# A helical minibinder against an archaeal peptidoglycan binding-like protein

The target was an archaeal protein containing a peptidoglycan binding-like domain, and the sequence used may be only part of it. Its site was largely helical, mixing aliphatic and aromatic surfaces with an acidic loop.

Target sequence: MLGGLYGFFIGFEEEPFTGEFGDRNLSSGMKGDDVTRLQEILNAAHEEKIGVDGSFGSQTEGAVKAFQEEDGLTVDGIVGKMTSAALQVIEIVETIDDEDTDEDIVQAETAFQKLISDMPFDVEQAIQKIWKRRLGLKIESLTIWWE

Starting binder, 94 residues with three helices at the interface: DEDEEDKKIIVLLLKFIIAILNYIKDLIKKLKKKNPNSKKEVKEYKKELREIAKEIRKVLRKKISKKKFIKELMEIIMKLLKLLFKIVIFLKSQ

Co-folded model of the target and the binder:
């Protein structure tokens, strides 16, 4: 009982989420700007439009399940790491012909460079260890590779 | 342990892939906006990005071990990095 109630409160927080789309799993009952973003992406990917209100309701869940089925993902109505990645990949491709501002271009470059610079050394070493072992290649630091 | 490390690596690789994709997209748009005579190159880069995007989606739906999945994501990252450098070099030459 208590453990289940604790998980319920964590999953149904009333305060607005301030992170990025993809930073948390999304499911029925959740709210935030990332849910708004999800609904916009789903509308770009499907002919049948859903409401864009930042609240993960039954329409949003139905659209997520439809996407998962179409894309061959696990059909659970939960936007986890695989579903959010697939949605973002599709959005990137579908919006490549849209007009962007110079501000949008700078923002994308900044986000990319931040991810490179913020990569923990131990995580970079783990990636290089797996890369070397599986691909037979010795790779320098990812940071140096980009500069 | 190793399973938890693999989970953390997967999350990081997916974020990295999305960041590279967004950056390439915006560089292609920058090239199109700043150099109208680069229509051939813009079309080629868009085609390459779409092909890699299809590969990413195929990998995302595979039911394979975490270690094999990490290898697949790393191979995708190498393809994205090659495209990114091609575009950056071309932009600098303009």
């Amino acid at each position: 009982m208590l453990g289940g109630l604790y998980g319920f409160f964590i999953g149904f927080e009333e305060e607005p989420f301030t992170g990025e789309f993809g930073d948390r799993n999304l499911s029925s009952g959740m709210k935030g700007d990332d849910v708004t973003r999800l609904q916009e992406i789903l509308n770009a990917a499907h002919e049948e439009k859903i409401g864009v209100d930042g609240s993960f309701g039954s329409q949003t869940e139905g659209a997520v399940k439809a996407f998962q089925e179409e894309d061959g993902l696990t059909v659970d109505g939960i936007v986890g790491k695989m579903t959010s990645a697939a949605l973002q990949v599709i959005e990137i491709v579908e919006t490549i012909d849209d007009e962007d501002t110079d501000e949008d271009i700078v923002q994308a470059e900044t986000a990319f460079q931040k991810l490179i610079s913020d990569m923990p050394f131990d995580v970079e070493q783990a990636i290089q260890k797996i890369w070397k072992r599986r691909l037979g290649l010795k790779i320098e630091s990812l940071t140096i590779w980009w500069e | 342990d190793e399973d938890e490390e693999d989970k953390k690596i997967i999350v990081l690789l997916l974020k990295f892939i999305i960041a590279i994709l967004n950056y390439i997209k915006d560089l292609i748009k920058k090239l199109k906006k700043k150099n109208p005579n680069s229509k051939k190159e813009v079309k080629e880069y868009k085609k390459e990005l779409r092909e890699i995007a299809k590969e990413i989606r195929k990998v995302l739906r595979k039911k394979i071990s975490k270690k094999k999945f990490i290898k697949e994501l790393m191979e995708i990252i190498m393809k994205l990095l090659k495209l990114l450098f091609k575009i950056v070099i071309f932009l600098k030459s303009q």

All structures and binding effects here were predicted by computation, and none was measured. Each mutant was compared with the reference, the best design up to that point. Replacements always refer to the binder.

## The acidic loop and neighbouring surfaces

The first mutant combined Lys30→Gln, Lys46→Arg and Phe69→Tyr. The original residues touched target Ile105, Ile96 and Met82 respectively, and Lys46 also formed a salt bridge with target Asp97. It ranked worse. The new side chains kept those partners, although binder Ile28 left target Ile96, so the contacts offered little explanation.

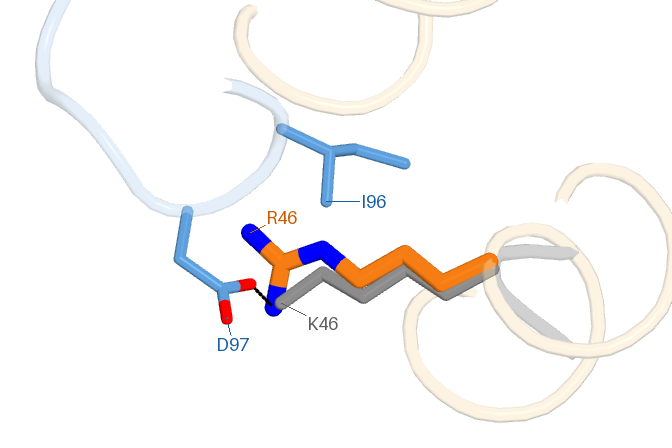
Lys46→Arg near target Ile96 and Asp97, with the old binder overlaid on the new pose, the old side chain gray, the new one orange and target residues blue. Throughout, dashed lines are the polar contacts of just the one model drawn; some don't hold up in repeat predictions, and the text doesn't count them.

Next came Leu13→Ile, Asp26→Asn and Leu81→Tyr. Neither leucine touched the target consistently, while Asp26 lay against target Ile105 and Ala108, near the similarly charged Asp100. Predicted binding was essentially unchanged. Asn26 met target Asp104 and Ile105, but binder Leu84 lost its aromatic partners. Removing the negative charge was not enough in this combination.

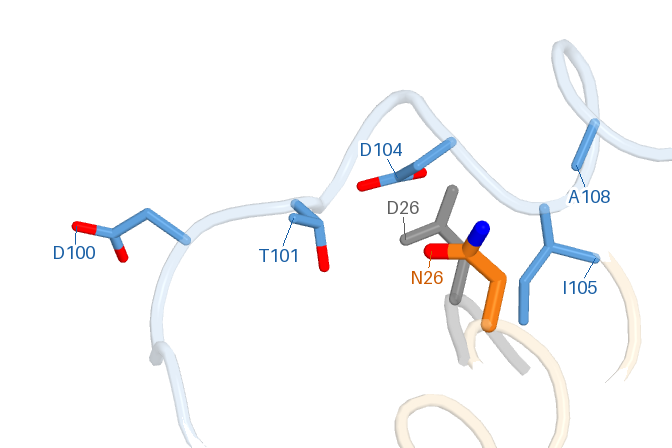
Asp26→Asn among target Asp100, Asp104, Ile105 and Ala108.

Asp26→His was then tried with Leu84→Lys and Phe85→Asn. Leu84 had rested on target Phe112 and Trp146, and Phe85 on target Trp145. The modelled interface improved, and this mutant became the reference. His26 hydrogen-bonded to target Asp100 while contacting Asp104, Ile105 and Ala108. Lys84 bonded to the backbone of target Glu147, which Asn85 grazed. Histidine plausibly suited the acidic loop by offering both a hydrogen-bond donor and a ring for packing, but its share of the gain was not isolated.

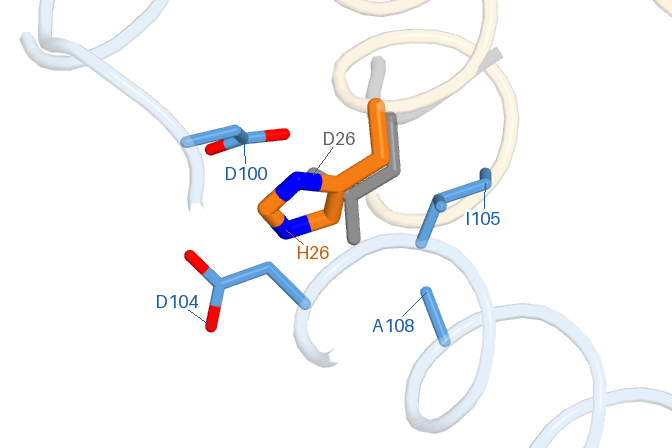
Asp26→His among target Asp100, Asp104, Ile105 and Ala108.

## The nonpolar helical faces

Another mutant carried Leu14→Gln, Ala53→Ile and Lys84→Asn. Leu14 had covered target Met82, Ala53 had skimmed target Val89 and Val93, and Lys84 had held the Glu147 backbone. These replacements were predicted to weaken binding greatly. Ile53 engaged both valines, but Gln14 made only glancing contacts and Asn84 lost the hydrogen bond. Polarity beside Met82, crowding at position 53 or the shorter reach at 84 could each have contributed.

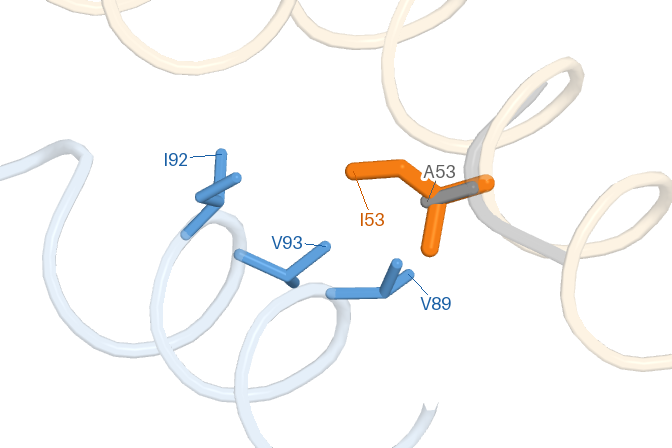
Ala53→Ile near target Val89, Ile92 and Val93, with the old binder overlaid on the new pose.

Leu12→Tyr and Phe16→Leu altered neighbouring turns of the binder's first helix. Leu12 had touched target Met119, and Phe16 target Leu115, Ile116, Met119 and Trp146. The pair was predicted to boost binding and was carried into the new reference. Tyr12 spread across target Leu115, Met119, Pro120 and Val123 and hydrogen-bonded to the Leu115 backbone, while Leu16 met target Phe112, Ile116 and Trp146. Binder Glu75 also gained a salt bridge with target Arg134. Moving the aromatic bulk by one turn may have fitted this surface better, though neither replacement was tested alone.

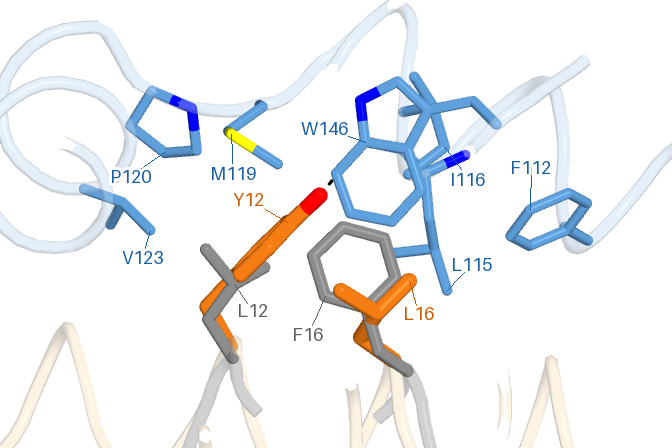
Leu12→Tyr and Phe16→Leu with target Phe112, Leu115, Ile116, Met119, Pro120, Val123 and Trp146.

Asn22→Gln and Leu60→Glu changed residues that lay against target Ile92 and against target Ala85 and Ala86, respectively. The modelled interface deteriorated. Gln22 kept its partner, but Glu60 sat near target Asp71, and binder Leu14 and Leu21 lost their nonpolar contacts. A carboxylate on a hydrophobic patch beside another acid was the likelier cause, despite a new salt bridge from binder Arg61 to Asp71.

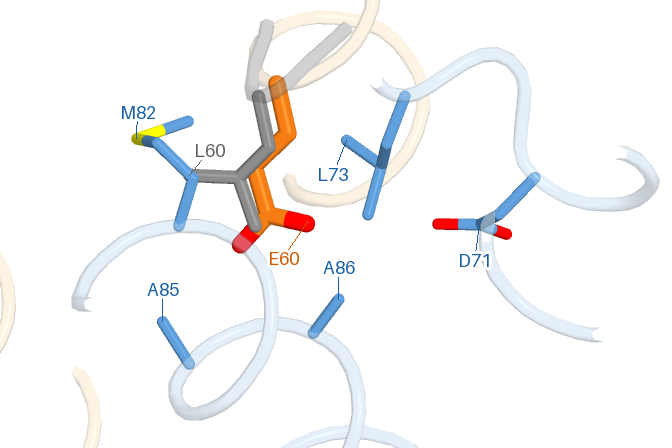
Leu60→Glu near target Asp71, Met82, Ala85 and Ala86.

## The target's C-terminal region and the flanking contacts

Leu49→Ala, Lys71→Pro and Lys84→Arg were introduced together. Leu49 had brushed target Ile96, and Lys71 had contacted target Ile130. In this reference, Lys84 touched target Phe112 and bonded to the backbone of Trp145 and Trp146. The ranking hardly moved. Ala49 still brushed Ile96, Pro71 met target Arg134, and Arg84 only grazed Trp146, suggesting that the lysine's hydrogen bonds were dispensable here.

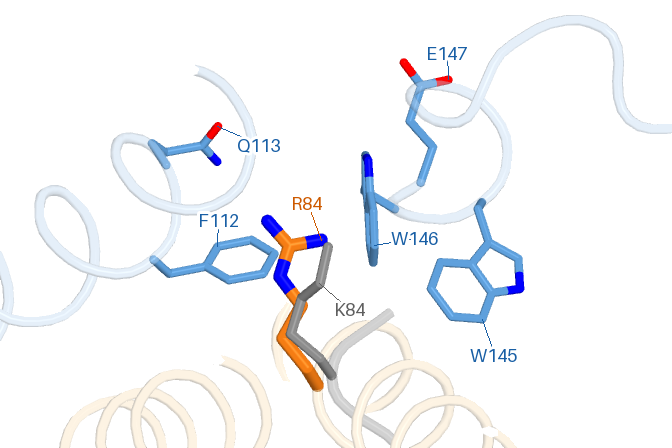
Lys84→Arg near target Phe112, Trp145, Trp146 and Glu147.

Glu5→Leu removed a negative charge near target Asp122, and the accompanying Lys71→Val shortened the side chain on target Ile130. Predicted binding stayed level. Leu5 rested against Asp122, while Val71 made faint contact with Ile130 and Arg134. Any relief from repulsion was apparently small or offset.

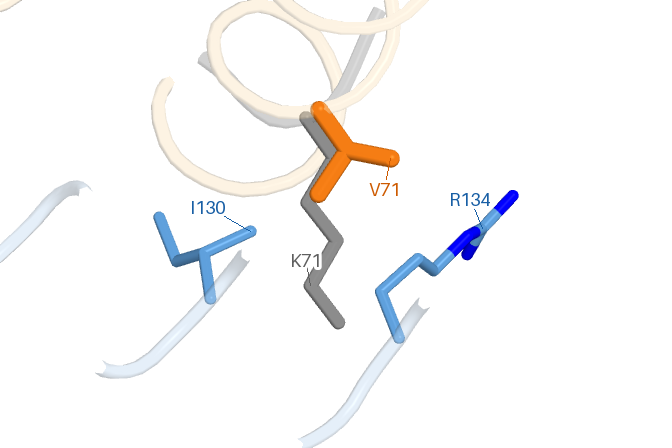
Lys71→Val beside target Ile130 and Arg134.

The following mutant held Leu13→Met, Arg57→Lys and Ile70→Thr. Leu13 now touched target Ile127, Ile70 skimmed target Ile130, and Arg57 lay across target Val89 and Ile90 while pairing with Asp71. It ranked alongside the reference. The nonpolar contacts of all three positions survived, but Lys57 lacked the salt bridge, which therefore seemed inessential.

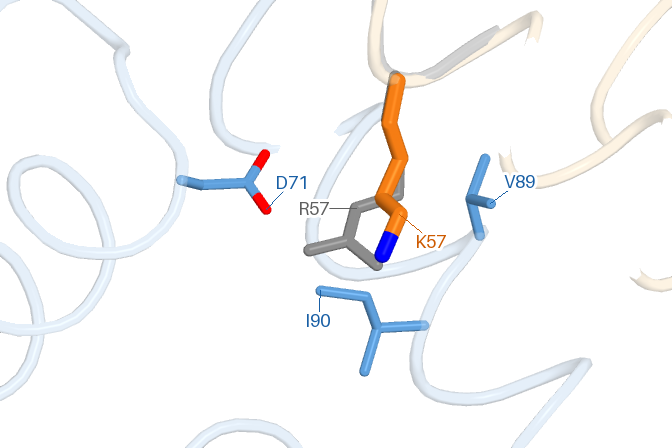
Arg57→Lys with target Asp71, Val89 and Ile90.

Ile9→Val, Lys25→His and Met78→Gln spanned distant patches. Ile9 had contacted target Val123 and Ala126; Lys25, target Ile92, Ile96 and, by a hydrogen bond, Thr95; and Met78, target Trp131, Leu135 and Trp145. No clear change in binding was predicted. Val9 kept only Val123 and Gln78 only Trp145, while His25 retained its neighbours and bonded to the Ile92 backbone. New contacts from binder Lys8 and Ala19 may have compensated.

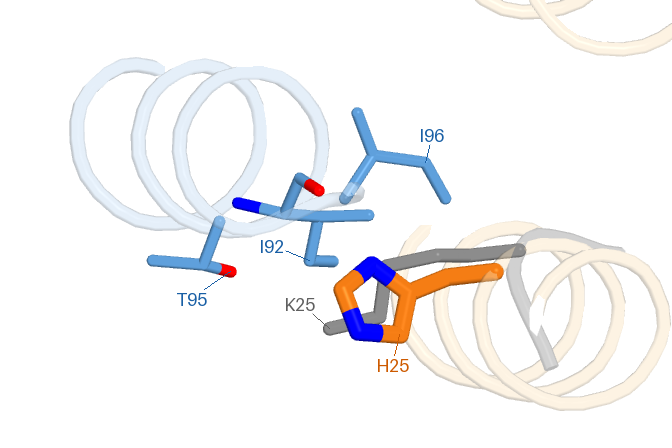
Lys25→His with target Ile92, Thr95 and Ile96.

Ile70→Lys was paired with Met74→Ser. Ile70 lay just within reach of target Ile130, whereas Met74 covered target Ile127, Ile130 and Trp131. The modelled interface was about as good as before. Lys70 remained marginal, and Ser74 kept Ile130, with a backbone hydrogen bond linking it to Trp131. This patch seemed not to require a large side chain.

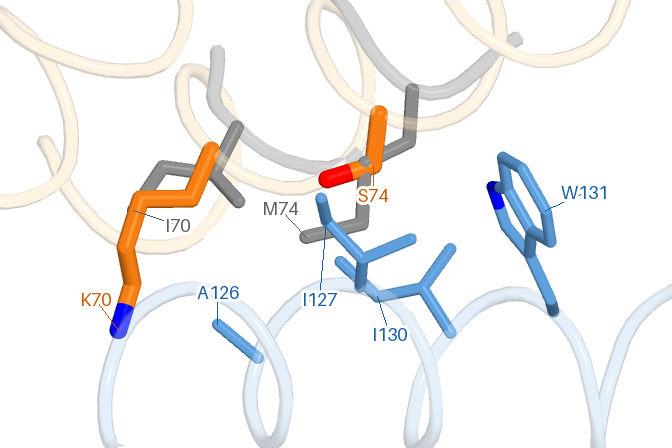
Met74→Ser and Ile70→Lys near target Ala126, Ile127, Ile130 and Trp131.

Lys29→Leu, Arg61→Lys and Lys71→Arg all replaced basic residues. Lys29 had paired with target Asp100, touched Ile96 and bonded to the Thr95 and Asp98 backbone. Arg61 had bonded to the target Asp71 backbone beside Gly72, and Lys71 had met target Ile130. The mutant ranked about the same. Leu29 and Lys61 lost those polar bonds, and Arg71 made only light contact. Binder Lys33 took up a salt bridge with Asp100, perhaps covering for Lys29.

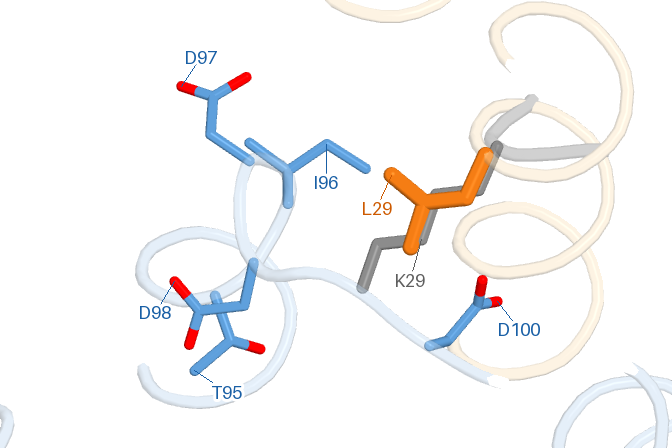
Lys29→Leu beside target Thr95, Ile96, Asp97, Asp98 and Asp100.

## The aromatic cluster and its surroundings

Ala19→Val, Ile77→His and Leu81→Phe surrounded the target's aromatic residues. Ala19 had grazed target Phe112 and Leu115, Ile77 had touched target Trp131, and Leu81 target Phe112, Trp145 and Trp146. Predicted binding held steady. Val19 sat more fully against the target and His77 added Trp146, but Phe81 lost Phe112. Extra bulk seemed to fit without adding an advantage.

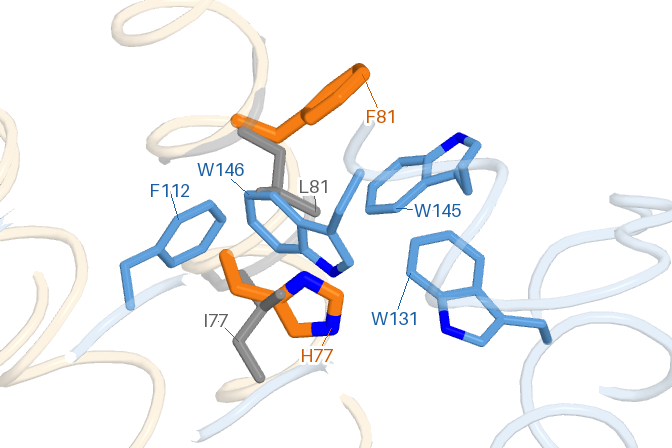
Leu81→Phe and Ile77→His among target Phe112, Trp131, Trp145 and Trp146.

Arg61→Ser and Leu81→Met revisited the binder's bond to the target Asp71 backbone and its contact with the aromatic cluster. The ranking again showed no real difference. Ser61 touched only target Gly72, and Met81 kept Phe112 and Trp146 but not Trp145. Both positions appeared tolerant.

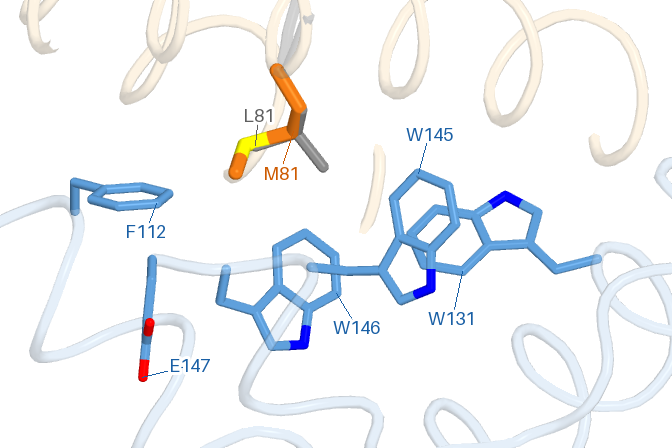
Leu81→Met near target Phe112, Trp131, Trp145, Trp146 and Glu147.

Glu5→Pro, Val11→Leu and Leu13→Asp changed residues lying by target Asp122, Lys81 and Ile127, respectively. This set left predicted binding much as it was. Pro5 had no lasting partner, Leu11 kept Lys81, and Asp13 merely brushed target Val123. Position 13 probably lay peripheral enough to accept a charge.

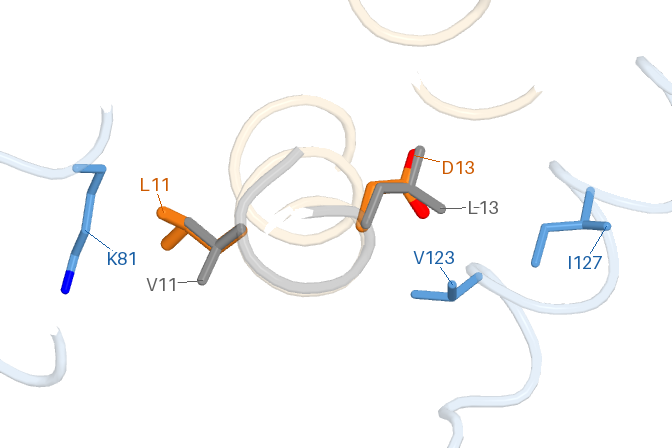
Val11→Leu and Leu13→Asp near target Lys81, Val123 and Ile127.

## What the target asked of a binder

The best design carried Leu12→Tyr, Phe16→Leu, Asp26→His, Leu84→Lys and Phe85→Asn. It ranked better than the start, and its interface was predicted with confidence.

Final sequence: DEDEEDKKIIVYLLKLIIAILNYIKHLIKKLKKKNPNSKKEVKEYKKELREIAKEIRKVLRKKISKKKFIKELMEIIMKLLKLKNKIVIFLKSQ

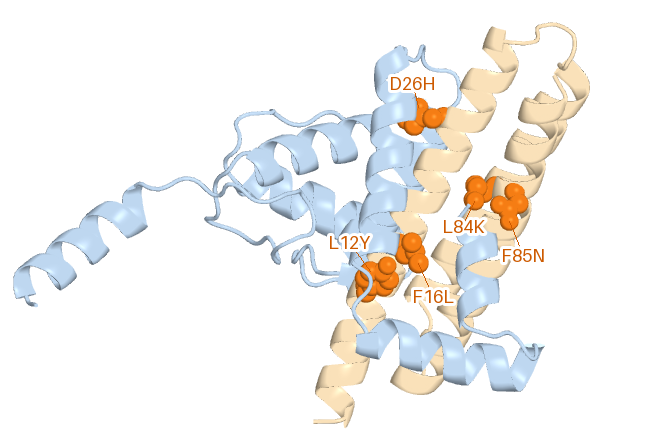
The final complex, with the target pale blue, the binder pale orange and side chains differing from the start as orange spheres.

The predictions favored a binder whose first helix carried much of the interface. Aromatic Tyr12 and aliphatic Leu16 together covered the target surface from Phe112 to Val123, while nonpolar Leu14, Leu21 and Leu60 lay along the target helix from Met82 to Ile92. At the acidic loop, the favored combination included His26, a donor that could also pack, with basic residues nearby. It also placed polar Lys84 and Asn85 at the target's C-terminus, beside hydrophobic residues such as Leu81 on the aromatic cluster.

Positions 5, 13, 61, 70 and 71 accepted varied chemistry, and neither extra contacts nor individual salt bridges reliably moved the ranking. The predictions argued against an acid at position 60 near target Asp71, and most strongly against combining Gln14, Ile53 and Asn84. Since every mutant held several replacements, these preferences were firmer for combinations than for single residues.